Side-chain replacements in a minibinder against a DUF2271 protein

The target, a bacterial DUF2271 domain-containing protein: MKLSALVLATTLASAVTHAAQLEITLNQPALDVQPYHRPYIAVWVEDSERNAVATIALWKQLEEGDKWLKDLRQYWRKIGRNAGSEVDAVTGATRRPGDHLLQWDGTDSQGKPLPAGEYLLNIEASREEGGRDYHRVAFKLGQQGQMNLPAKVELGPIQISIK

The starting binder, a helical miniprotein of 75 residues: MEEENKKILEDFEKFWNKEISLYDYLDKVNESLSDEAWELAVDFLEAGGDEGLVSEEQREKFHEKFIEIYKKNYQ

The predicted pose of the binder on its target:
Amino acid sequence: MKLSALVLATTLASAVTHAAQLEITLNQPALDVQPYHRPYIAVWVEDSERNAVATIALWKQLEEGDKWLKDLRQYWRKIGRNAGSEVDAVTGATRRPGDHLLQWDGTDSQGKPLPAGEYLLNIEASREEGGRDYHRVAFKLGQQGQMNLPAKVELGPIQISIK
Amino acid sequence: MEEENKKILEDFEKFWNKEISLYDYLDKVNESLSDEAWELAVDFLEAGGDEGLVSEEQREKFHEKFIEIYKKNYQ
């Protein structure tokens, strides 16, 4: 009798295909402005042809529905104007200033693992009566690495670990 | 519509002449700009086009490519 053991402990496939493939520490700076509104923030992945393949997070004023989503200009064009309920699982309220951890398991909007290869990580912020910031950065899914994005105004320093 | 395209180009020239930022221009045309022109503008913006972080040559190439794409949309 061989192999009953080899099987199940290593696959993770049925319960978890991968642990986190990206970890993102996103700094949202405290801004000394009045009135202060928390920014909308969207984080999503595109393939190398710039087609959207996954939303990692969308932080919005939940009581406003989709009213201000167009202010996330890149997100709106790529995903938001055509998105259905599939983004609900990653949609949440705006956040207070501070460091925020985001994790992505490497699956597309349908929950299917994406193949290893080159992708674009997008991070966008827009604050009512405030500024806008945007990053688009290439990464290789399936190859460990680290990237640091510089602070802007609405987005502080961002650390990205590719697992 | 021909008038919409004319407005798109008129507003682009306002950006080019530094009357508005590229960021502000993109807000105006978010729903109307073609995807090809949009991606070109986003690339220029990410390179620091509004912050003066691009060379004069890069700025002129952006302008040429943008207009060329828009000529195709008129044809």

The site on the target combined helical residues (R73, Q74, W76, R77, K78 and R81), strand residues (E46, E124 and R132 through R136) and the loop residues R50 and K152. It was rich in positive charge, with the aromatic ring of Y134 among the strands.

All structures and binding effects described here, however plausible, were computed rather than measured. At each step a script made one or two replacements in the template, meaning the best design so far, and the variant was compared with it. The first template was the starting binder, which the model could not place reliably on the target.

Step 1 made the replacement Y23E, in the binder's second helix. Per the model, it probably boosted affinity greatly. The binder now took a defined position, with E23 forming salt bridges to target R73 and R132 and a backbone hydrogen bond to R73. An acid between these arginines plausibly helped to locate the helix. This variant became the template.

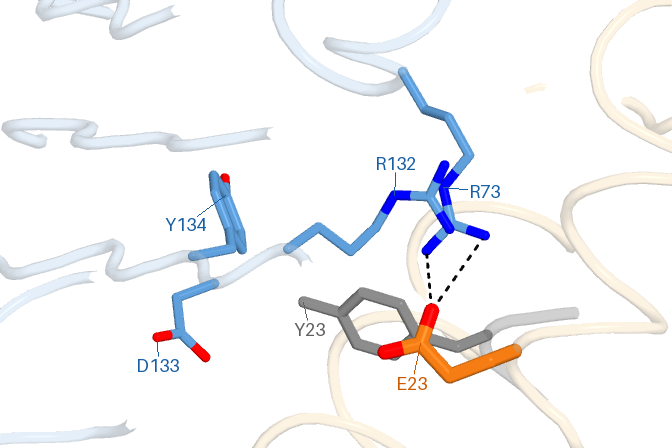
Y23E near target R73, R132, D133 and Y134, with the old side chain gray, the new one orange and target residues blue. Dashes in these pictures mark polar contacts in a single prediction; a bond that most other predictions lack is treated as absent in the text.

Step 2 introduced E46N in the binder's third helix, and from what the model said, it likely enhanced binding. The glutamate had rested against target Y134 and paired with K152. Asparagine kept only the Y134 contact. Nearby, binder E39 gained a hydrogen bond to target Q74, while V42 lost touch with that residue. A shorter, neutral side chain may have fitted well enough to outweigh the lost salt bridge. E46N was carried forward.

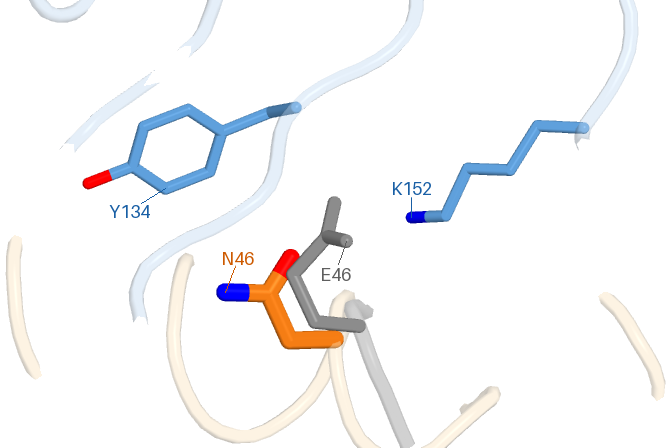
Binder E46N with target Y134 and K152.

Step 3 tested N30E+V42S, after which predicted binding was far weaker. N30, in the second helix, had lain against target R73 and W76 and hydrogen-bonded to the backbone of K70. Glutamate gave these up for a salt bridge to R81. Position 42, in the third helix, traded contact with target Y134 for a hydrogen bond to Q74. Binder E31 and D35 also lost their salt bridges to K70 and R81. Neither replacement could be blamed alone, and neither was kept.

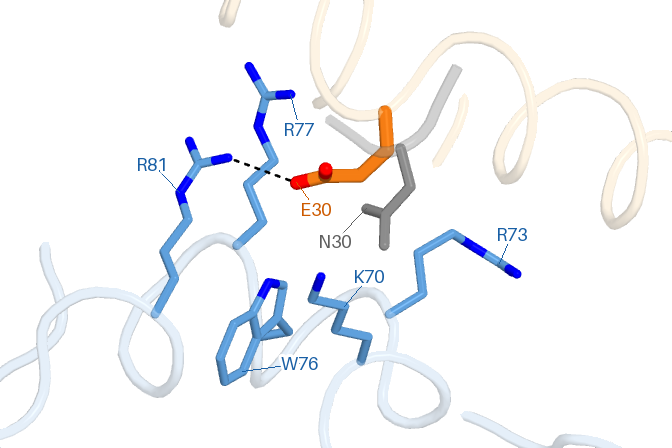
N30E with target K70, R73, W76, R77 and R81.

Step 4 combined E23Y+V42S, a variant expected to bind more strongly than the template. The restored tyrosine gave up the salt bridge to target R73, but lay against R73, R132 and Y134 and hydrogen-bonded to E124. S42 again exchanged Y134 for a hydrogen bond to Q74. Around them, binder D24 and E31 paired with target R132 and R81, and W38 settled against Q74.

Credit could not be divided between the two replacements. Tyrosine had also been present in the poorly placed starting binder, so its value apparently depended on its surroundings. The new template differed from the start by V42S+E46N.

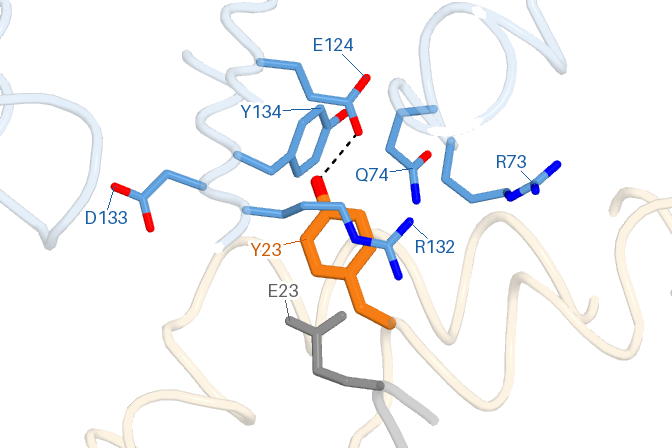
E23Y with target R73, Q74, E124, R132 and Y134.

Step 5 produced Y23F+L26V, both in the second helix, and this was predicted to be a much weaker binder. Phenylalanine stayed against target R132 and Y134 and met D133, but lost R73 and, having no hydroxyl, the hydrogen bond to E124. V26 rested on R73, which leucine had only grazed. The salt bridge from binder D24 to R132 disappeared. The missing hydroxyl was a reasonable suspect, although L26V may have contributed. The template stood.

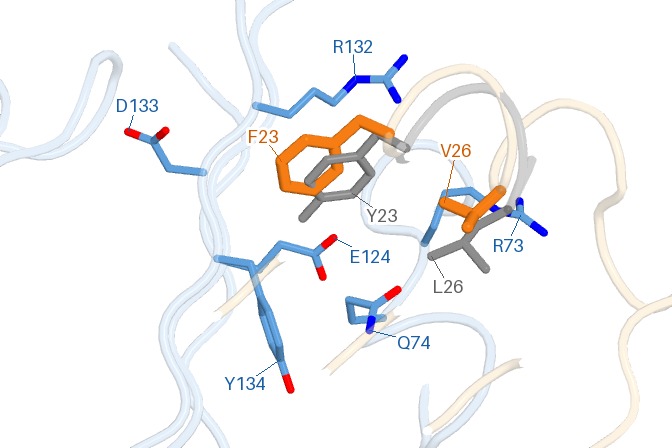
Y23F+L26V with target R73, Q74, E124, R132 and Y134.

Step 6 tried N46M, which according to the model probably lowered affinity sharply. In the current template, N46 touched target Y134 and R136 and hydrogen-bonded to the backbone of R136. With methionine, no dependable complex emerged. A longer, nonpolar side chain may have been hard to accommodate against the strand, and it was rejected.

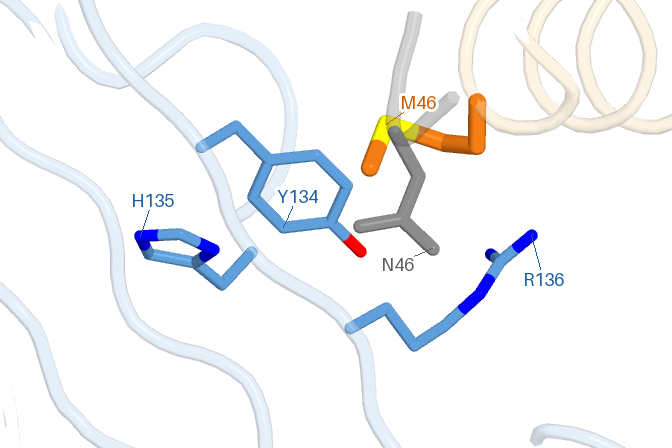
N46M with target Y134, H135 and R136.

Step 7 made D43G in the third helix, and the model suggested that it greatly diminished binding. The aspartate had formed salt bridges with target R50 and R136, and without it the binder's placement became uncertain. Glycine both removes the charge and tends to destabilize a helix, so either effect could have mattered. D43 stayed.

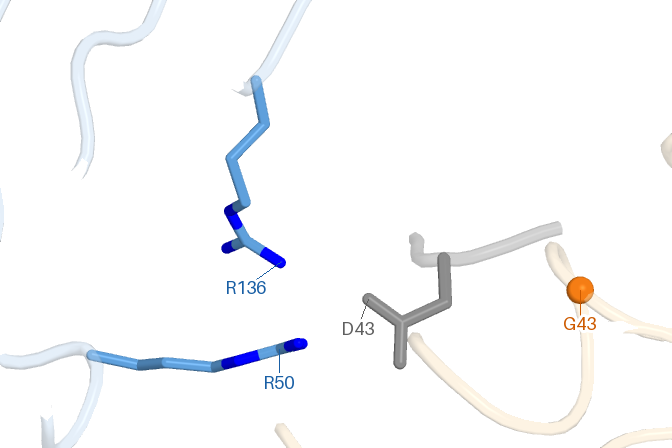
D43G, laid onto the template's pose, with target R50 and R136.

Step 8 placed E31W in the second helix, and computed binding afterwards was about the same. The salt bridge to target R81 gave way to an indole lying against R77 and R81. Aromatic rings can associate favorably with arginine, which may have compensated for the lost charge. With no clear gain, the template kept E31.

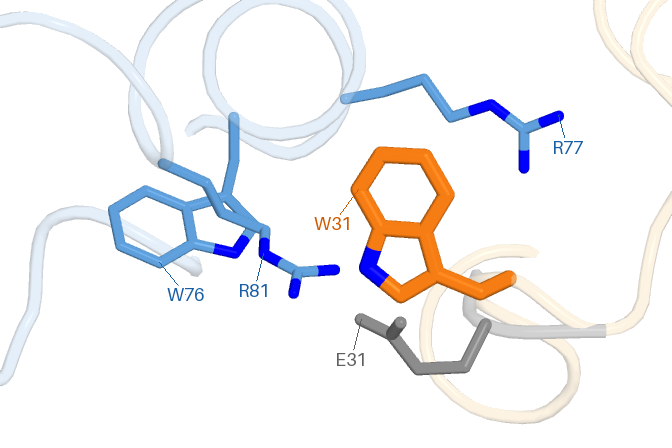
E31W with target W76, R77 and R81.

Step 9 tested Y23D, for which expected binding was far below the template's. Aspartate made a salt bridge and a backbone hydrogen bond to target R73, but lost the tyrosine's contacts with E124, R132 and Y134. Binder D24 also let go of R132. Although glutamate had helped in step 1, this shorter acid, in a different template, apparently could not cover the surface that the ring had. It was discarded.

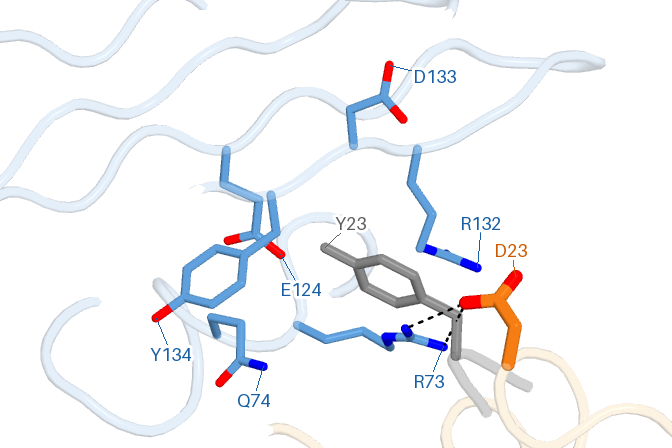
Y23D with target R73, E124, R132 and Y134.

Step 10 introduced N46G, giving what was modelled as a roughly equally effective binder. Glycine lost the side-chain contacts with target Y134 and R136, but its own backbone hydrogen-bonded to that of R136. Elsewhere, binder E51 gained a salt bridge to K152 and E39 lost one to R50. Close approach to the strand thus seemed more important than the asparagine side chain itself. N46 remained in the template.

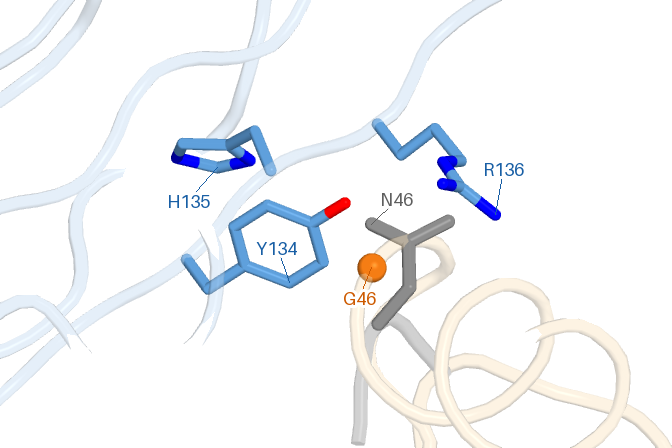
N46G with target Y134, H135 and R136.

Step 11 made Y23R, and per the model it probably reduced affinity by a wide margin. In place of the tyrosine's broad contact, arginine only brushed target R132. The links from binder D24 to R132 and from W38 to Q74 were weakened, losing a salt bridge and a hydrogen bond respectively. A positive charge beside target R73 and R132 was presumably repelled. Y23 was retained.

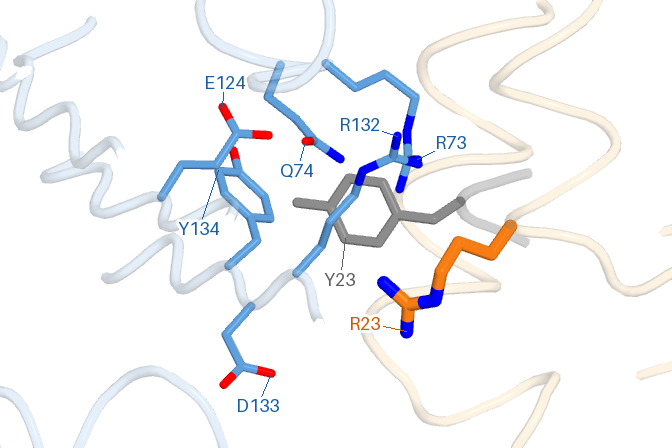
Y23R with target R73, E124, R132 and Y134.

Step 12 changed the neighboring position with D24Y, which from the model's results likely weakened binding severely. The aspartate had paired with target R132, whereas tyrosine found no lasting partner. Binder D27 also came close to the like-charged target D71. Unlike position 31, this position seemed to offer a ring nothing in exchange for the salt bridge. The template was unchanged.

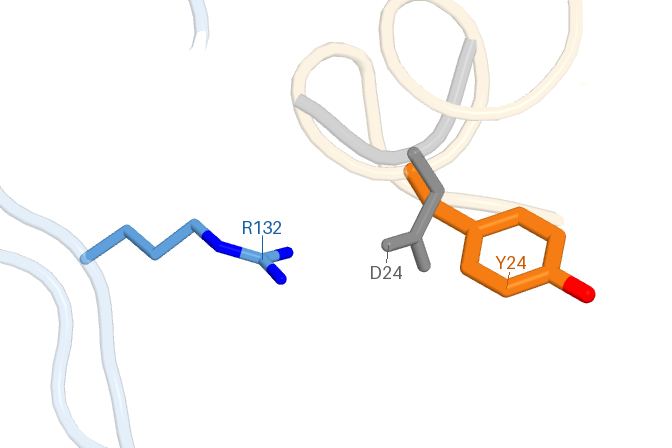
D24Y with target R132.

Step 13 tried S42Q, and binding afterwards was predicted to be much weaker. Locally the change looked attractive, since glutamine kept the hydrogen bond to target Q74 and added contact with Q74 and Y134. However, binder Y23 lost its hold on R73 and E124, and D24 lost R132. The larger side chain may have shifted the binder at the expense of the second helix. Serine was kept.

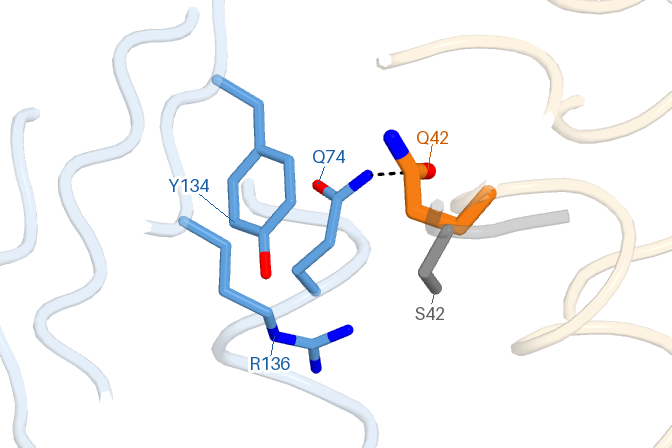
S42Q with target Q74, Y134 and R136.

Step 14 put E39F in the third helix, a variant expected to bind far less well than the template. Although near the target's acidic E46, the glutamate had formed salt bridges with target R50, K78 and R136. With phenylalanine the model found no convincing arrangement. This basic cluster probably needed a countercharge that a ring could not supply, and E39 stayed.

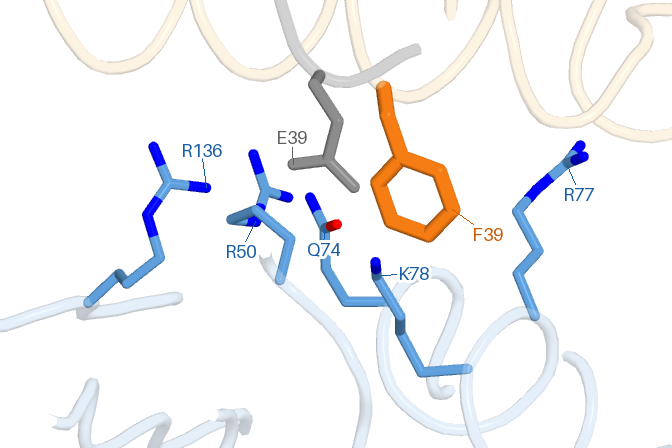
E39F with target R50, K78 and R136.

Step 15 produced D27S+D35Q, computed to be a much poorer binder. D27, in the second helix, had paired with target R73 and R132, and D35, in the third, with R77. With both made neutral, the binder had no well-defined position. Lost charge pairing was the likely cause, though the share of each was unknown. Both aspartates were retained.

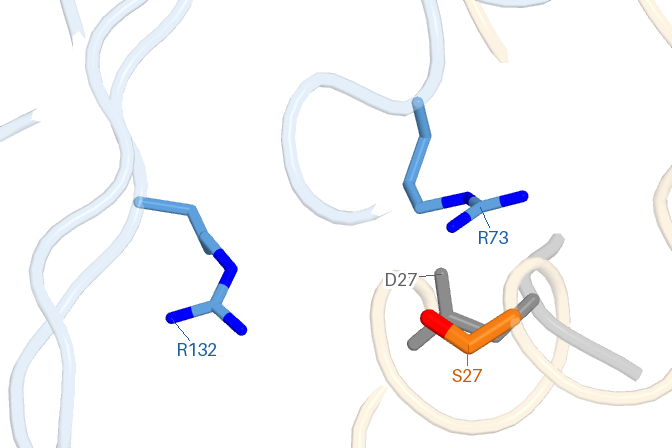
D27S with target R73 and R132.

Step 16 combined S42T+D43P, which per the model probably cut affinity heavily. S42 had hydrogen-bonded to target Q74 and D43 had paired with R50 and R136, but the variant could not be placed with any certainty. Proline removes the acid and disrupts helical hydrogen bonding, so it was the likelier cause given step 7. Threonine was not tested alone. The pair was dropped.

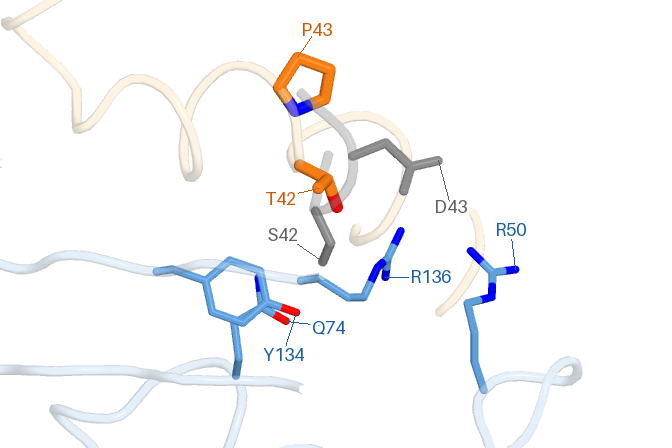
S42T+D43P with target R50, Q74, Y134 and R136.

Step 17 made N46Q, and the model indicated that it likely diminished binding. Glutamine touched target Y134, H135 and R136 but lacked the hydrogen bond to the R136 backbone, and binder L45 lost contact with Q74. The longer glutamate, methionine and glutamine had each fared worse than asparagine, while glycine had matched it, suggesting limited room. N46 was kept.

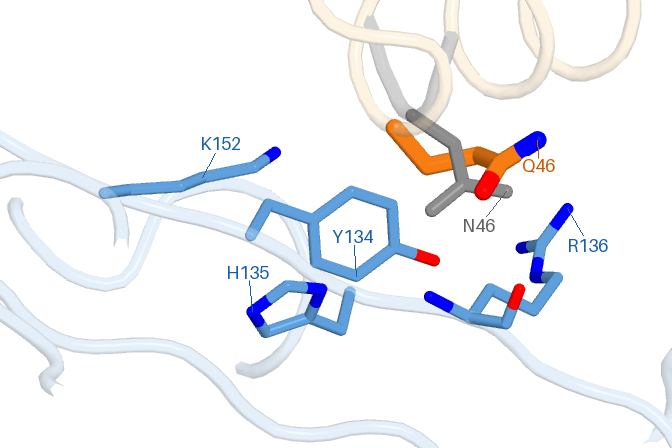
N46Q with target Y134, H135, R136 and K152.

Step 18 tested D27E+E39W, after which modelled binding was far weaker. E27 kept its charge and touched target R73, but lost the salt bridges to R73 and R132 and approached the acidic D71. W39 lay against R50 and R136 without replacing the glutamate's charge pairing. Binder D24 and D43 also lost their bridges to R132 and R50. Either replacement could have been costly, and the template stood.

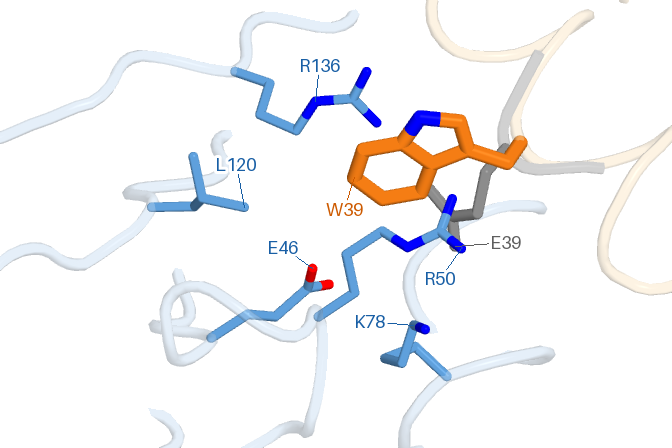
E39W with target E46, R50, K78 and R136.

Step 19 introduced E31D+L33R, with binding expected to fall well short of the template's. The shorter D31 lost target R81 and only skimmed R77. In the loop between the second and third helices, R33 lost the backbone hydrogen bond that L33 had made to R77, and had no stable partner. Binder N30 and D24 lost contacts too. Since step 8 had tolerated losing the R81 salt bridge, the added positive charge was a plausible but unproven cause. Neither replacement was adopted.

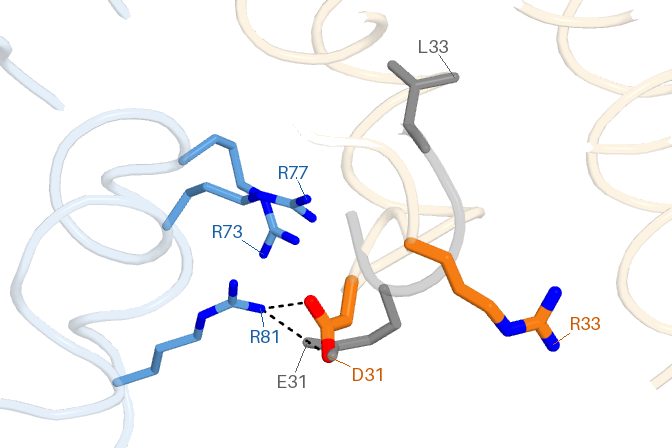
E31D+L33R with target R73, R77 and R81.

The best design overall was the template from step 4, carrying V42S+E46N. It had a confidently modelled interface and was predicted to bind far better than the start.

Its sequence: MEEENKKILEDFEKFWNKEISLYDYLDKVNESLSDEAWELASDFLNAGGDEGLVSEEQREKFHEKFIEIYKKNYQ

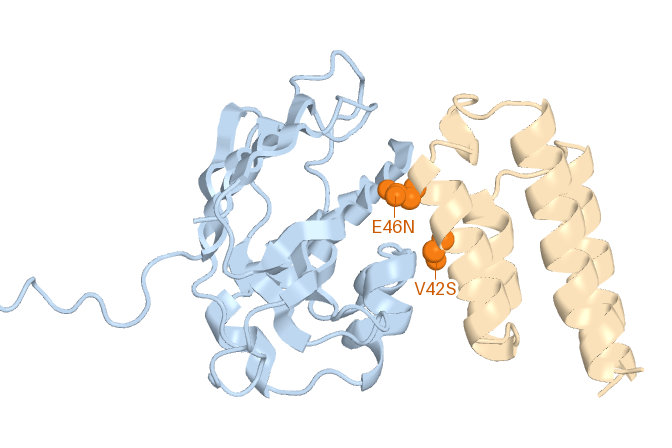
The whole final complex, with the target pale blue, the binder pale orange and the side chains that differ from the start as orange spheres.

The predictions favored a binder that met this basic surface with well-placed acids on its second and third helices. Binder D24 paired with target R132, E39 with R50, K78 and R136, and D43 with R50 and R136, and each was costly to replace alone. D27, facing R73 and R132, and D35, facing R77, also appeared important, though they were changed only in pairs of replacements. Position 31 accepted either glutamate or tryptophan beside R81.

Among these charges, the predictions favored tyrosine at binder position 23, with its ring against target R73, R132 and Y134 and its hydroxyl reaching E124. W38 and L45 supplied further contact around target Q74, though neither was varied. Small residues suited the other positions explored on the third helix: serine at 42, bonding to Q74, and asparagine or glycine at 46, close to the R136 backbone.

The predictions disfavored longer side chains at 42 and 46, rings in place of the acids at 24 and 39, glycine or proline at 43, and arginine near the target's own arginines. They also argued against judging a replacement by its own new contacts, since these sometimes came with the loss of others across the interface.